How an antibody reads a prodomain surface, one substitution at a time

Let's begin with the surface our antibody covers. It is the face of a small domain where strands, loops and the edge of a helix meet. The middle is greasy, and the rim carries charge of both signs. A good binder must therefore fill the middle and match the rim. The domain is the Fervidolysin-like N-terminal prodomain domain-containing protein from unclassified Zetaproteobacteria. Everything here, structures and outcomes alike, is computed from a model's own scoring of the interface; nothing is measured.

The target chain reads: MLSAGTSGKQFEANQLLVQFSADIPATKARAAIIAQGGRVVREIKAMQVYHVLLPVGNSLMDELERYRRIRGVIFAEASYRRPVRNSNVRE

The starting antibody, heavy then light, numbered straight along each chain, reads: VH: EVQLVESGAEVKKPGSSVKVSCKASGGSFSNFLYSWVRQAPGQGLEWMGGINLLFGSINYAQKFQGRVTITADRSTSTVYMELSGLRSEDTAVYYCARPKDLGDPTGMELWGRGTLVTVSS VL: QSVLTQPPSASGTPGQRVTISCSGSSSYIEYNYVYWYQQLPGTAPKLLIYRDNKRPSGVPDRFSGSKSGTSASLAISGLRSEDEADYYCATYSAYHRLQVFGGGTKLTVL

Here is the predicted structure of the unmutated complex.
Amino acid sequence: MLSAGTSGKQFEANQLLVQFSADIPATKARAAIIAQGGRVVREIKAMQVYHVLLPVGNSLMDELERYRRIRGVIFAEASYRRPVRNSNVRE
Amino acid sequence: EVQLVESGAEVKKPGSSVKVSCKASGGSFSNFLYSWVRQAPGQGLEWMGGINLLFGSINYAQKFQGRVTITADRSTSTVYMELSGLRSEDTAVYYCARPKDLGDPTGMELWGRGTLVTVSS
Amino acid sequence: QSVLTQPPSASGTPGQRVTISCSGSSSYIEYNYVYWYQQLPGTAPKLLIYRDNKRPSGVPDRFSGSKSGTSASLAISGLRSEDEADYYCATYSAYHRLQVFGGGTKLTVL
């Protein structure tokens, strides 16, 4: 699934990457994501990172702000199916 | 074990720029939050900004927004900090720092030795 | 001026217990982990306490951290002359996407 966006547009196909503190059990992390209306589509256990599919119609920026407020969340960032080029990181 | 190897001391004129490097040697480079922290003589530690190579995200302290640029080069396992418009109050030791491992992604357990940047006329 | 407040100095005599406080808003202290760093003269900072109250390998158990509400504390028991250093609290705020240090506390061992 491909998606693209500009500020103010909703991305139904976009995923979030959400990282929880190591002290938060996976059951609690998944419950917190479900409470936000997200769906966990992948878990990277070694880093406590969850790929979260967002509900249809929700603003990406609003979702990021909501996830960043969850107790135990360390990072929440957008995850695009096509990586957005970051000019600050050379490959 | 990973070491953070910083570039050598620099003497710069007011108004110029400096670019300090930080190489992750002897271990994993990617997936960590690399922070730049400075300390002026006799002063406290001051976080300048960081680059999270797991997410590709960059954030700067507001005081340095517009003057600092943090970059990374995966092929050389090196993170850079460039500070422009140098003034005498930018004279400081500049540290890079990151977590030791992925168990705690925000703690700064590994530190470079520090790079002294002196800004003088 | 830092969003994390520490006393600028603290003192004690060998063998005593000293505490160093760190306070801030909920978005910096209460909802995020607090870290403590020791900086001996002329050296890079050393991580002393992580995730509020945990010690890295090699840090003696006479160093301890605690947190209640918007206040965190570093305690040093059995104070030694080599503990004379600067101590910084720090936190990462996921909400602000920033790391911050307190202003630092110079500990003098009398």

On the target, L17, I74 and F75 lie in strands and M47 in a loop; together they make the greasy middle. Around them sit D23, E65, R68, R69, E77 and E91. The heavy chain brings F55 from CDR-H2 onto L17, F75 and E77, while L102 and P105 of CDR-H3 cover M47, Q19 and I74. Its framework also runs along N88 and R90, pairing backbone to backbone. The light chain adds Y33, R51, Y92 and Y95. This antibody is our first reference, and each trial is judged against the reference of its moment.

Trial 1 makes two heavy-chain substitutions in CDR-H2, F to R at position 55 and G to Q at position 56. The pair is predicted to weaken binding, so the reference stays. F55 lies on target L17, F75 and E77, and the backbone of G56 hydrogen-bonds to N86. The model cannot place either new side chain with confidence. A likely reason is that a charged R suits the greasy L17 and F75 poorly.

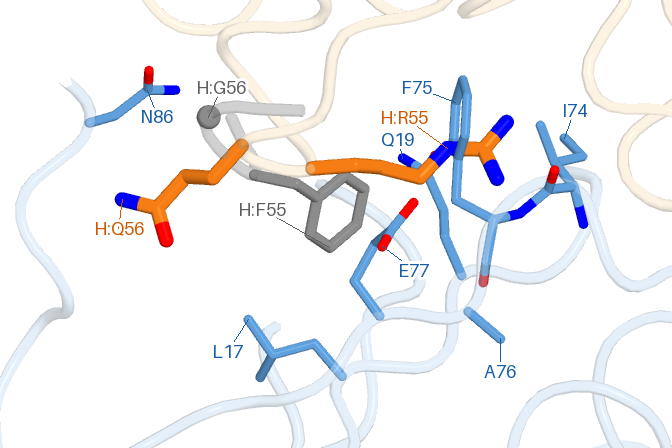
Heavy F55R and G56Q laid onto the earlier design's pose, near target L17, F75, E77 and N86; old side chains are gray, new ones orange and target residues blue. Only one of the repeated predictions is pictured each time, with dashes for its possible hydrogen bonds; some don't hold up in repeat predictions, and the text doesn't count them.

Trial 2 pairs heavy I to W at position 51, in CDR-H2, with light Y to L at position 92, in CDR-L3. The result is a poorer predicted binder, and the reference holds. Heavy I51 only grazes target N88 and V89, whereas light Y92 rests on I74 and F75. Neither replacement settles into a reliable position. The much larger W may be hard to fit, though the loss of the Y ring could matter just as much.

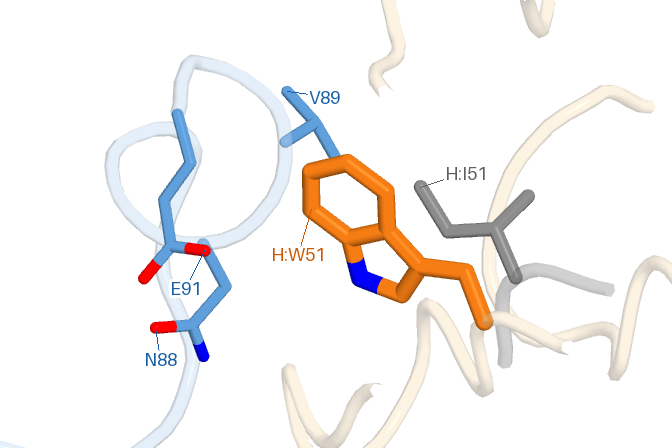
Heavy I51W beside target N88, V89 and E91.

In trial 3, heavy position 55 goes from F to H and heavy position 105, in CDR-H3, from P to W. This version is expected to be a weaker binder; we keep the reference. F55 covers L17, F75 and E77 on the target, and P105 covers Q19 and I74. Where H55 and W105 would sit is unclear. H is still aromatic but more polar than F, which probably costs something against F75.

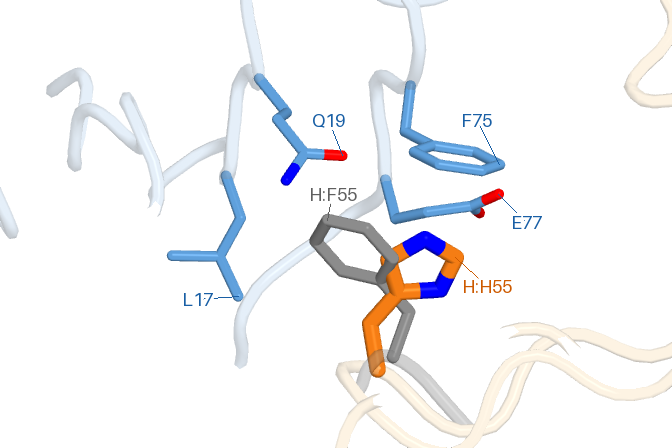
Heavy F55H laid onto the earlier design's pose, with target L17, Q19, F75 and E77.

Trial 4 tries the gentlest change yet at heavy position 55, F to Y, together with light Y to G at position 92. It too is predicted to weaken binding, and the reference is unchanged. F55 touches L17, F75 and E77, while light Y92 covers I74 and F75. The model offers no dependable placement for the new residues. G has no side chain with which to cover I74 and F75, a plausible cause, but Y55 is not cleared.

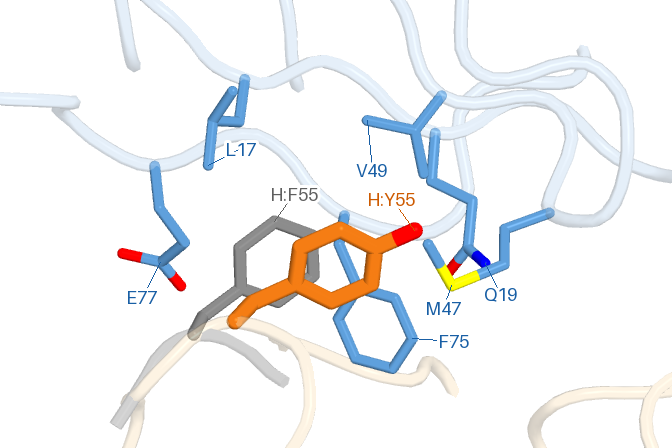
Heavy F55Y laid onto the earlier design's pose, with target L17, M47, F75 and E77.

Trial 5 trims two side chains, heavy T to A at position 106 in CDR-H3 and light Y to S at position 33 in CDR-L1. Predicted binding is about level with the reference, which stays in place. T106 had rested on target F75; A106 now just brushes I74. Y33 had hydrogen-bonded to S21 and D23, and S33 makes no lasting contact. Elsewhere, heavy L33 reaches F75 and light K54 forms a salt bridge with D23. These gains may offset the losses.

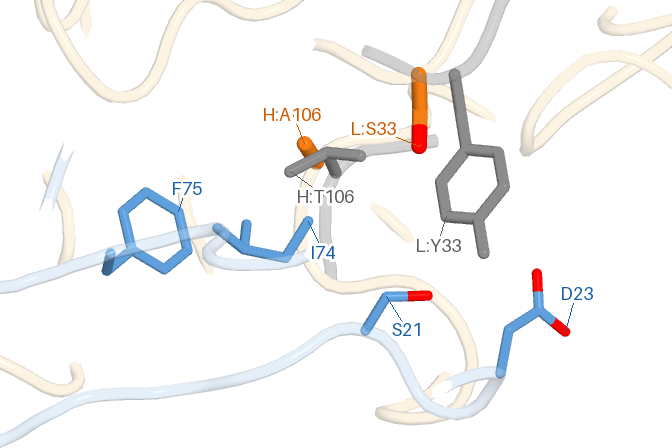
Light Y33S and heavy T106A around target S21, D23, I74 and F75.

Trial 6 changes heavy G to R at position 103, in CDR-H3, and light R to K at position 51, in CDR-L2. The outcome is again a near tie, so nothing is carried forward. Light R51 forms a salt bridge with target D23, while K51 makes only slight contact with A22 and D23. Heavy R103 finds no lasting partner, as G103 had only skimmed A22. Heavy S57 gains a hydrogen bond to E77. K keeps the positive charge near D23, which may limit the damage.

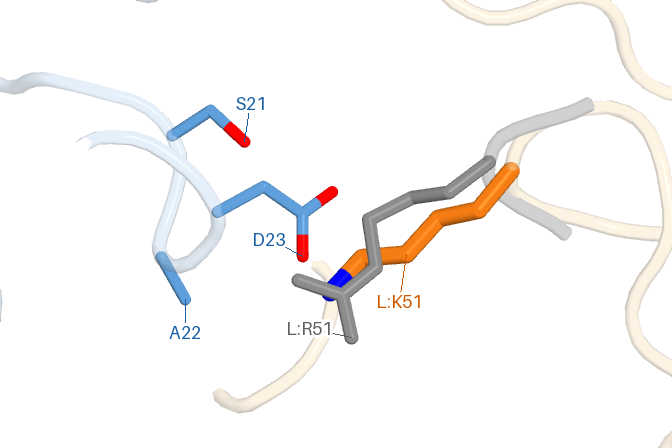
Light R51K facing target S21, A22 and D23.

Trial 7 works on the light chain alone, with Y to S at position 33 and R to D at position 97, in CDR-L3. The double change makes a poorer predicted binder, and the reference remains. Y33 bonds to S21 and D23; R97 lies against target R68, an awkward meeting of like charges. D97 ought to ease that, yet neither new side chain is placed reliably. The contacts do not explain this result.

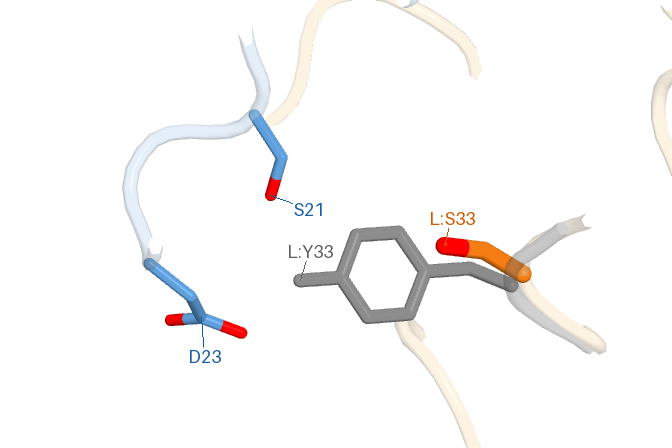
Light Y33S laid onto the earlier design's pose, beside target S21 and D23.

Trial 8 takes heavy G to N at position 56 and light Y to M at position 92. Predicted binding barely differs, and the reference stands. The backbone of N56 keeps the hydrogen bond to target N86 that G56 made. M92 still covers F75 but gives up I74. Heavy L53 now reaches V89, and light A94 reaches V73. M is also large and greasy, which probably helps it stand in for Y against F75.

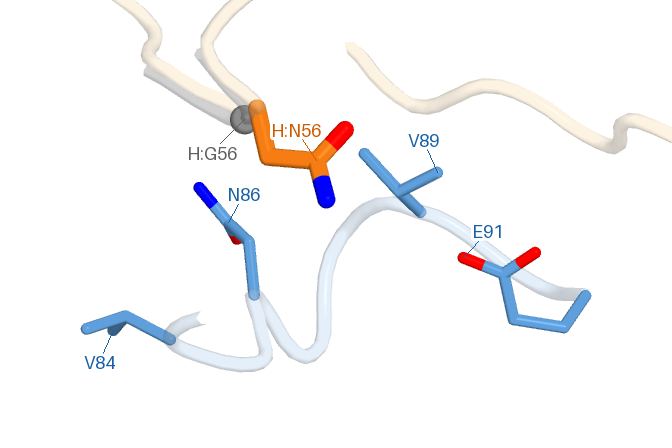
Heavy G56N with target N86, V89 and E91.

Trial 9 brings two light-chain substitutions, R to Y at position 51 and A to D at position 94, in CDR-L3. Together they are expected to give a weaker binder, and we hold on to the reference. R51 pairs with target D23 and A94 rests on I74. The poses of Y51 and D94 are too uncertain to read. Y lacks the positive charge that answers D23, a reasonable suspect.

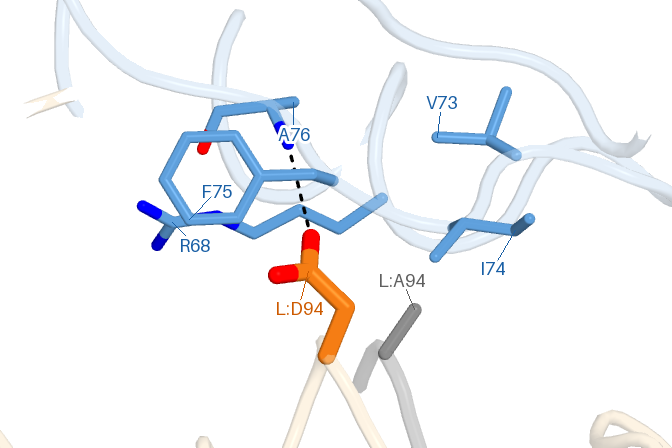
Light A94D near target R68, V73, I74 and F75.

Trial 10 returns to CDR-H2, with heavy F to S at position 55 and I to L at position 58. The prediction is weaker binding, and the reference is kept. F55 covers L17, F75 and E77, while I58 lies on target N88. The new side chains have no trustworthy positions. S is small and polar, so it likely leaves much of the greasy surface uncovered.

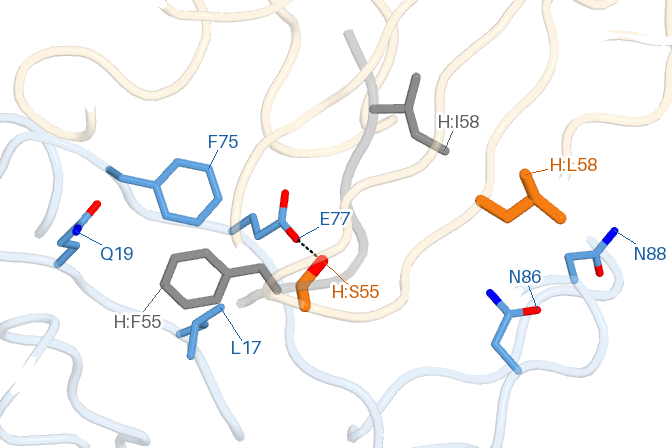
Heavy F55S and I58L with target L17, F75, E77 and N88.

In trial 11, heavy I becomes V at position 51 and heavy L becomes R at position 102, in CDR-H3. This is a poorer predicted binder, so the reference does not move. I51 has only light contact with N88 and V89, but L102 sits on target M47. The model is unsure where either replacement goes. Putting a charge against greasy M47 is the likelier problem.

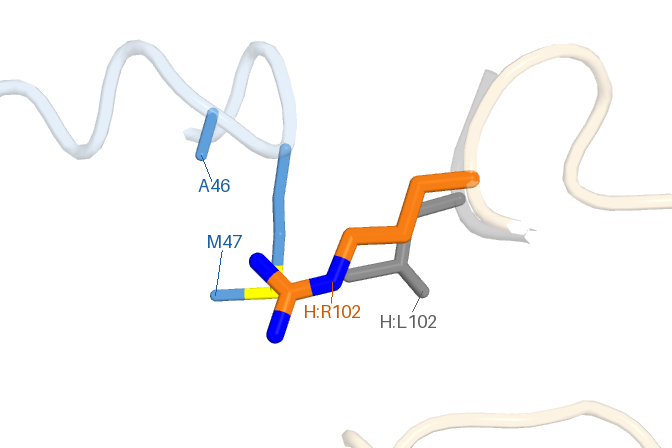
Heavy L102R laid onto the earlier design's pose, by target A46 and M47.

Trial 12 swaps heavy L to S at position 53, in CDR-H2, and light Y to Q at position 92. The pair is predicted to weaken binding; the reference carries on. L53 lightly meets target V89, and Y92 covers I74 and F75. No firm position emerges for S53 or Q92. Both changes put polar groups where greasy ones faced greasy residues, and that may be the cost.

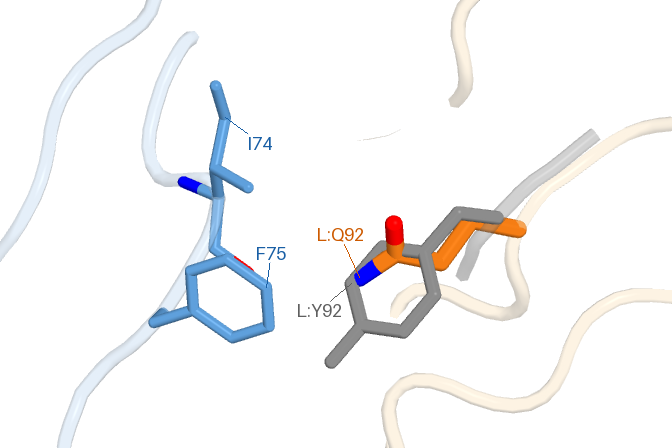
Light Y92Q laid onto the earlier design's pose, against target I74 and F75.

Trial 13 changes light A to N at position 94 and light Y to E at position 95, both in CDR-L3. It is expected to be a weaker binder, and the reference is retained. A94 touches I74; Y95 lies on target E65 and R69 and hydrogen-bonds to R69. The replacements cannot be positioned with confidence. E95 could attract R69, but it may also repel E65.

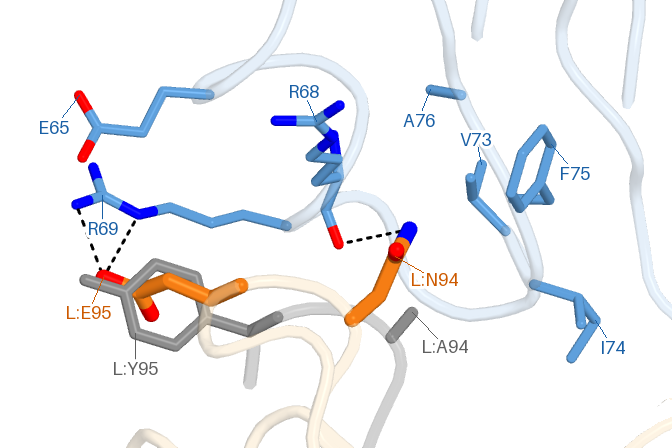
Light A94N and Y95E near target E65, R68, R69 and I74.

Trial 14 tests heavy F to L at position 55 alongside heavy T to V at position 106. The combination comes out as a poorer predicted binder, leaving the reference alone. F55 spans L17, F75 and E77, and T106 also touches target F75. The modelled positions of L55 and V106 are not reliable. L is greasy but smaller and has no ring, so it may cover this patch less fully.

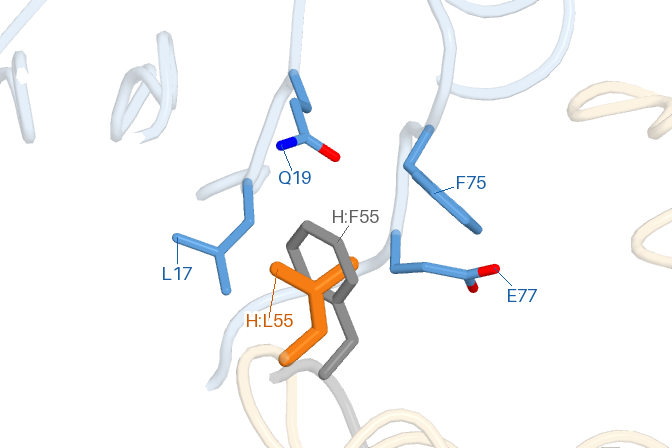
Heavy F55L with target L17, Q19, F75 and E77.

Trial 15 combines heavy G to A at position 107, in CDR-H3, with light A to S at position 94. It is predicted to strengthen binding by a large margin, and both substitutions enter the new reference. S94 still touches target I74, and its side chain adds a hydrogen bond to the backbone of R68. Position 107 has no lasting contact before or after. Heavy N31 gains M47, while N52 loses F75. The small, polar S plausibly helps, but the trial cannot separate it from A107.

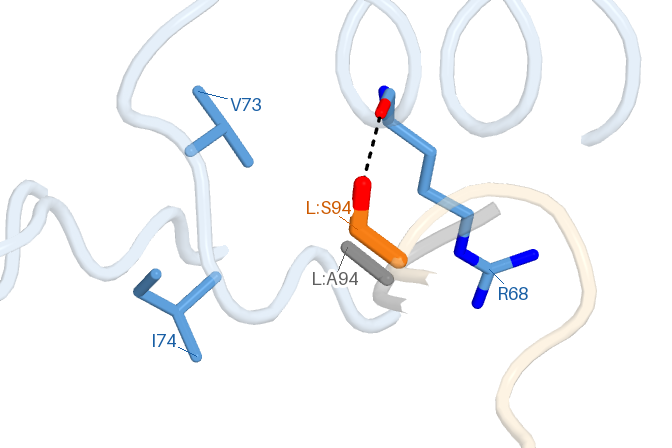
Light A94S with target R68, V73 and I74.

Trial 16 builds on that reference with two neighbors in CDR-H3, heavy L to V at position 102 and G to K at position 103. This is a better predicted binder, and both changes are kept. V102 still covers target M47. K103 now lies along A46 and Q48, where G103 had only skimmed A22, and heavy S57 adds contact with E77. The longer side chain at 103 probably supplies useful new surface, though V102 arrives with it.

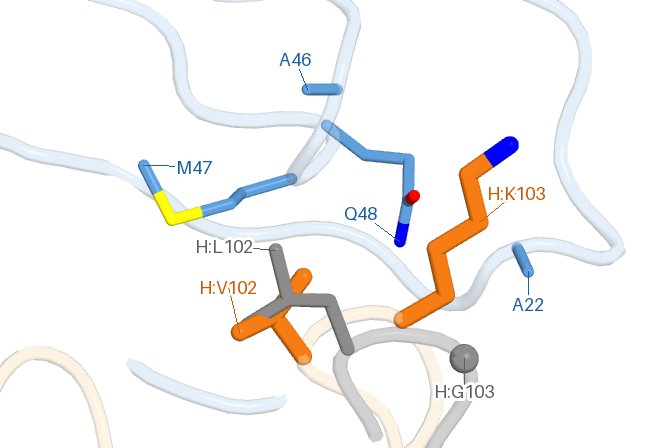
Heavy L102V and G103K with target A22, A46, M47 and Q48.

That gives the best design overall, predicted to bind far more strongly than the start. It carries heavy L102V, G103K and G107A and light A94S: VH: EVQLVESGAEVKKPGSSVKVSCKASGGSFSNFLYSWVRQAPGQGLEWMGGINLLFGSINYAQKFQGRVTITADRSTSTVYMELSGLRSEDTAVYYCARPKDVKDPTAMELWGRGTLVTVSS VL: QSVLTQPPSASGTPGQRVTISCSGSSSYIEYNYVYWYQQLPGTAPKLLIYRDNKRPSGVPDRFSGSKSGTSASLAISGLRSEDEADYYCATYSSYHRLQVFGGGTKLTVL

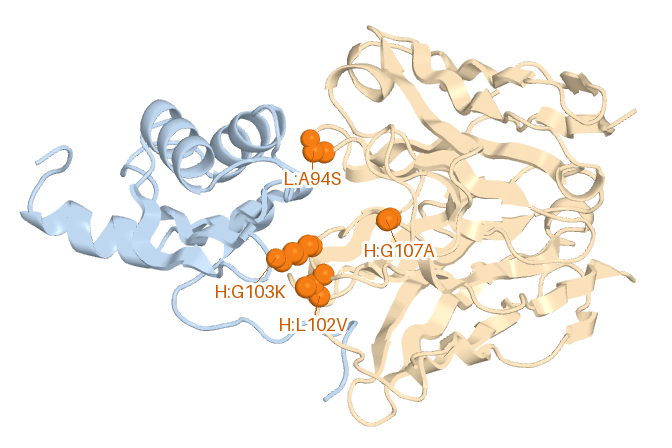
The whole complex, target pale blue and antibody pale orange, with the side chains that differ from the start as orange spheres.

So what does this target want from a binder, as far as the predictions go? At heavy position 55 they favor F, over L17, Q19, F75 and E77. R, H, Y, S and L all rank worse there, though always with a partner substitution. Heavy 102 wants a greasy side chain on M47: V sits in the best design, while R appears in a weaker pair. At heavy 103, K does well beside V102, but R gives no gain alongside light R51K, so positive charge alone is not the lesson.

On the light chain, position 92 favors a large side chain over F75. Y serves, and M holds level; L, G and Q fall in weaker pairs. Position 94 favors small, polar S, whose side chain now hydrogen-bonds to the backbone of R68 and V73. D and N do not share that success, so polarity by itself is not enough. Position 51 is best kept positive, facing D23, and Y95 is worth keeping beside R69. Y33 is less clear, since S there is tolerated in one pair and not in another.

Finally, leave alone the heavy framework stretch from I70 to R74, which lines up with N88, R90 and E91 and was never varied. Avoid putting charge on M47 or F75, and be wary of changing heavy I51, since both W and V there sit in weaker pairs. Most substitutions came in twos, so treat these as leanings to test one at a time.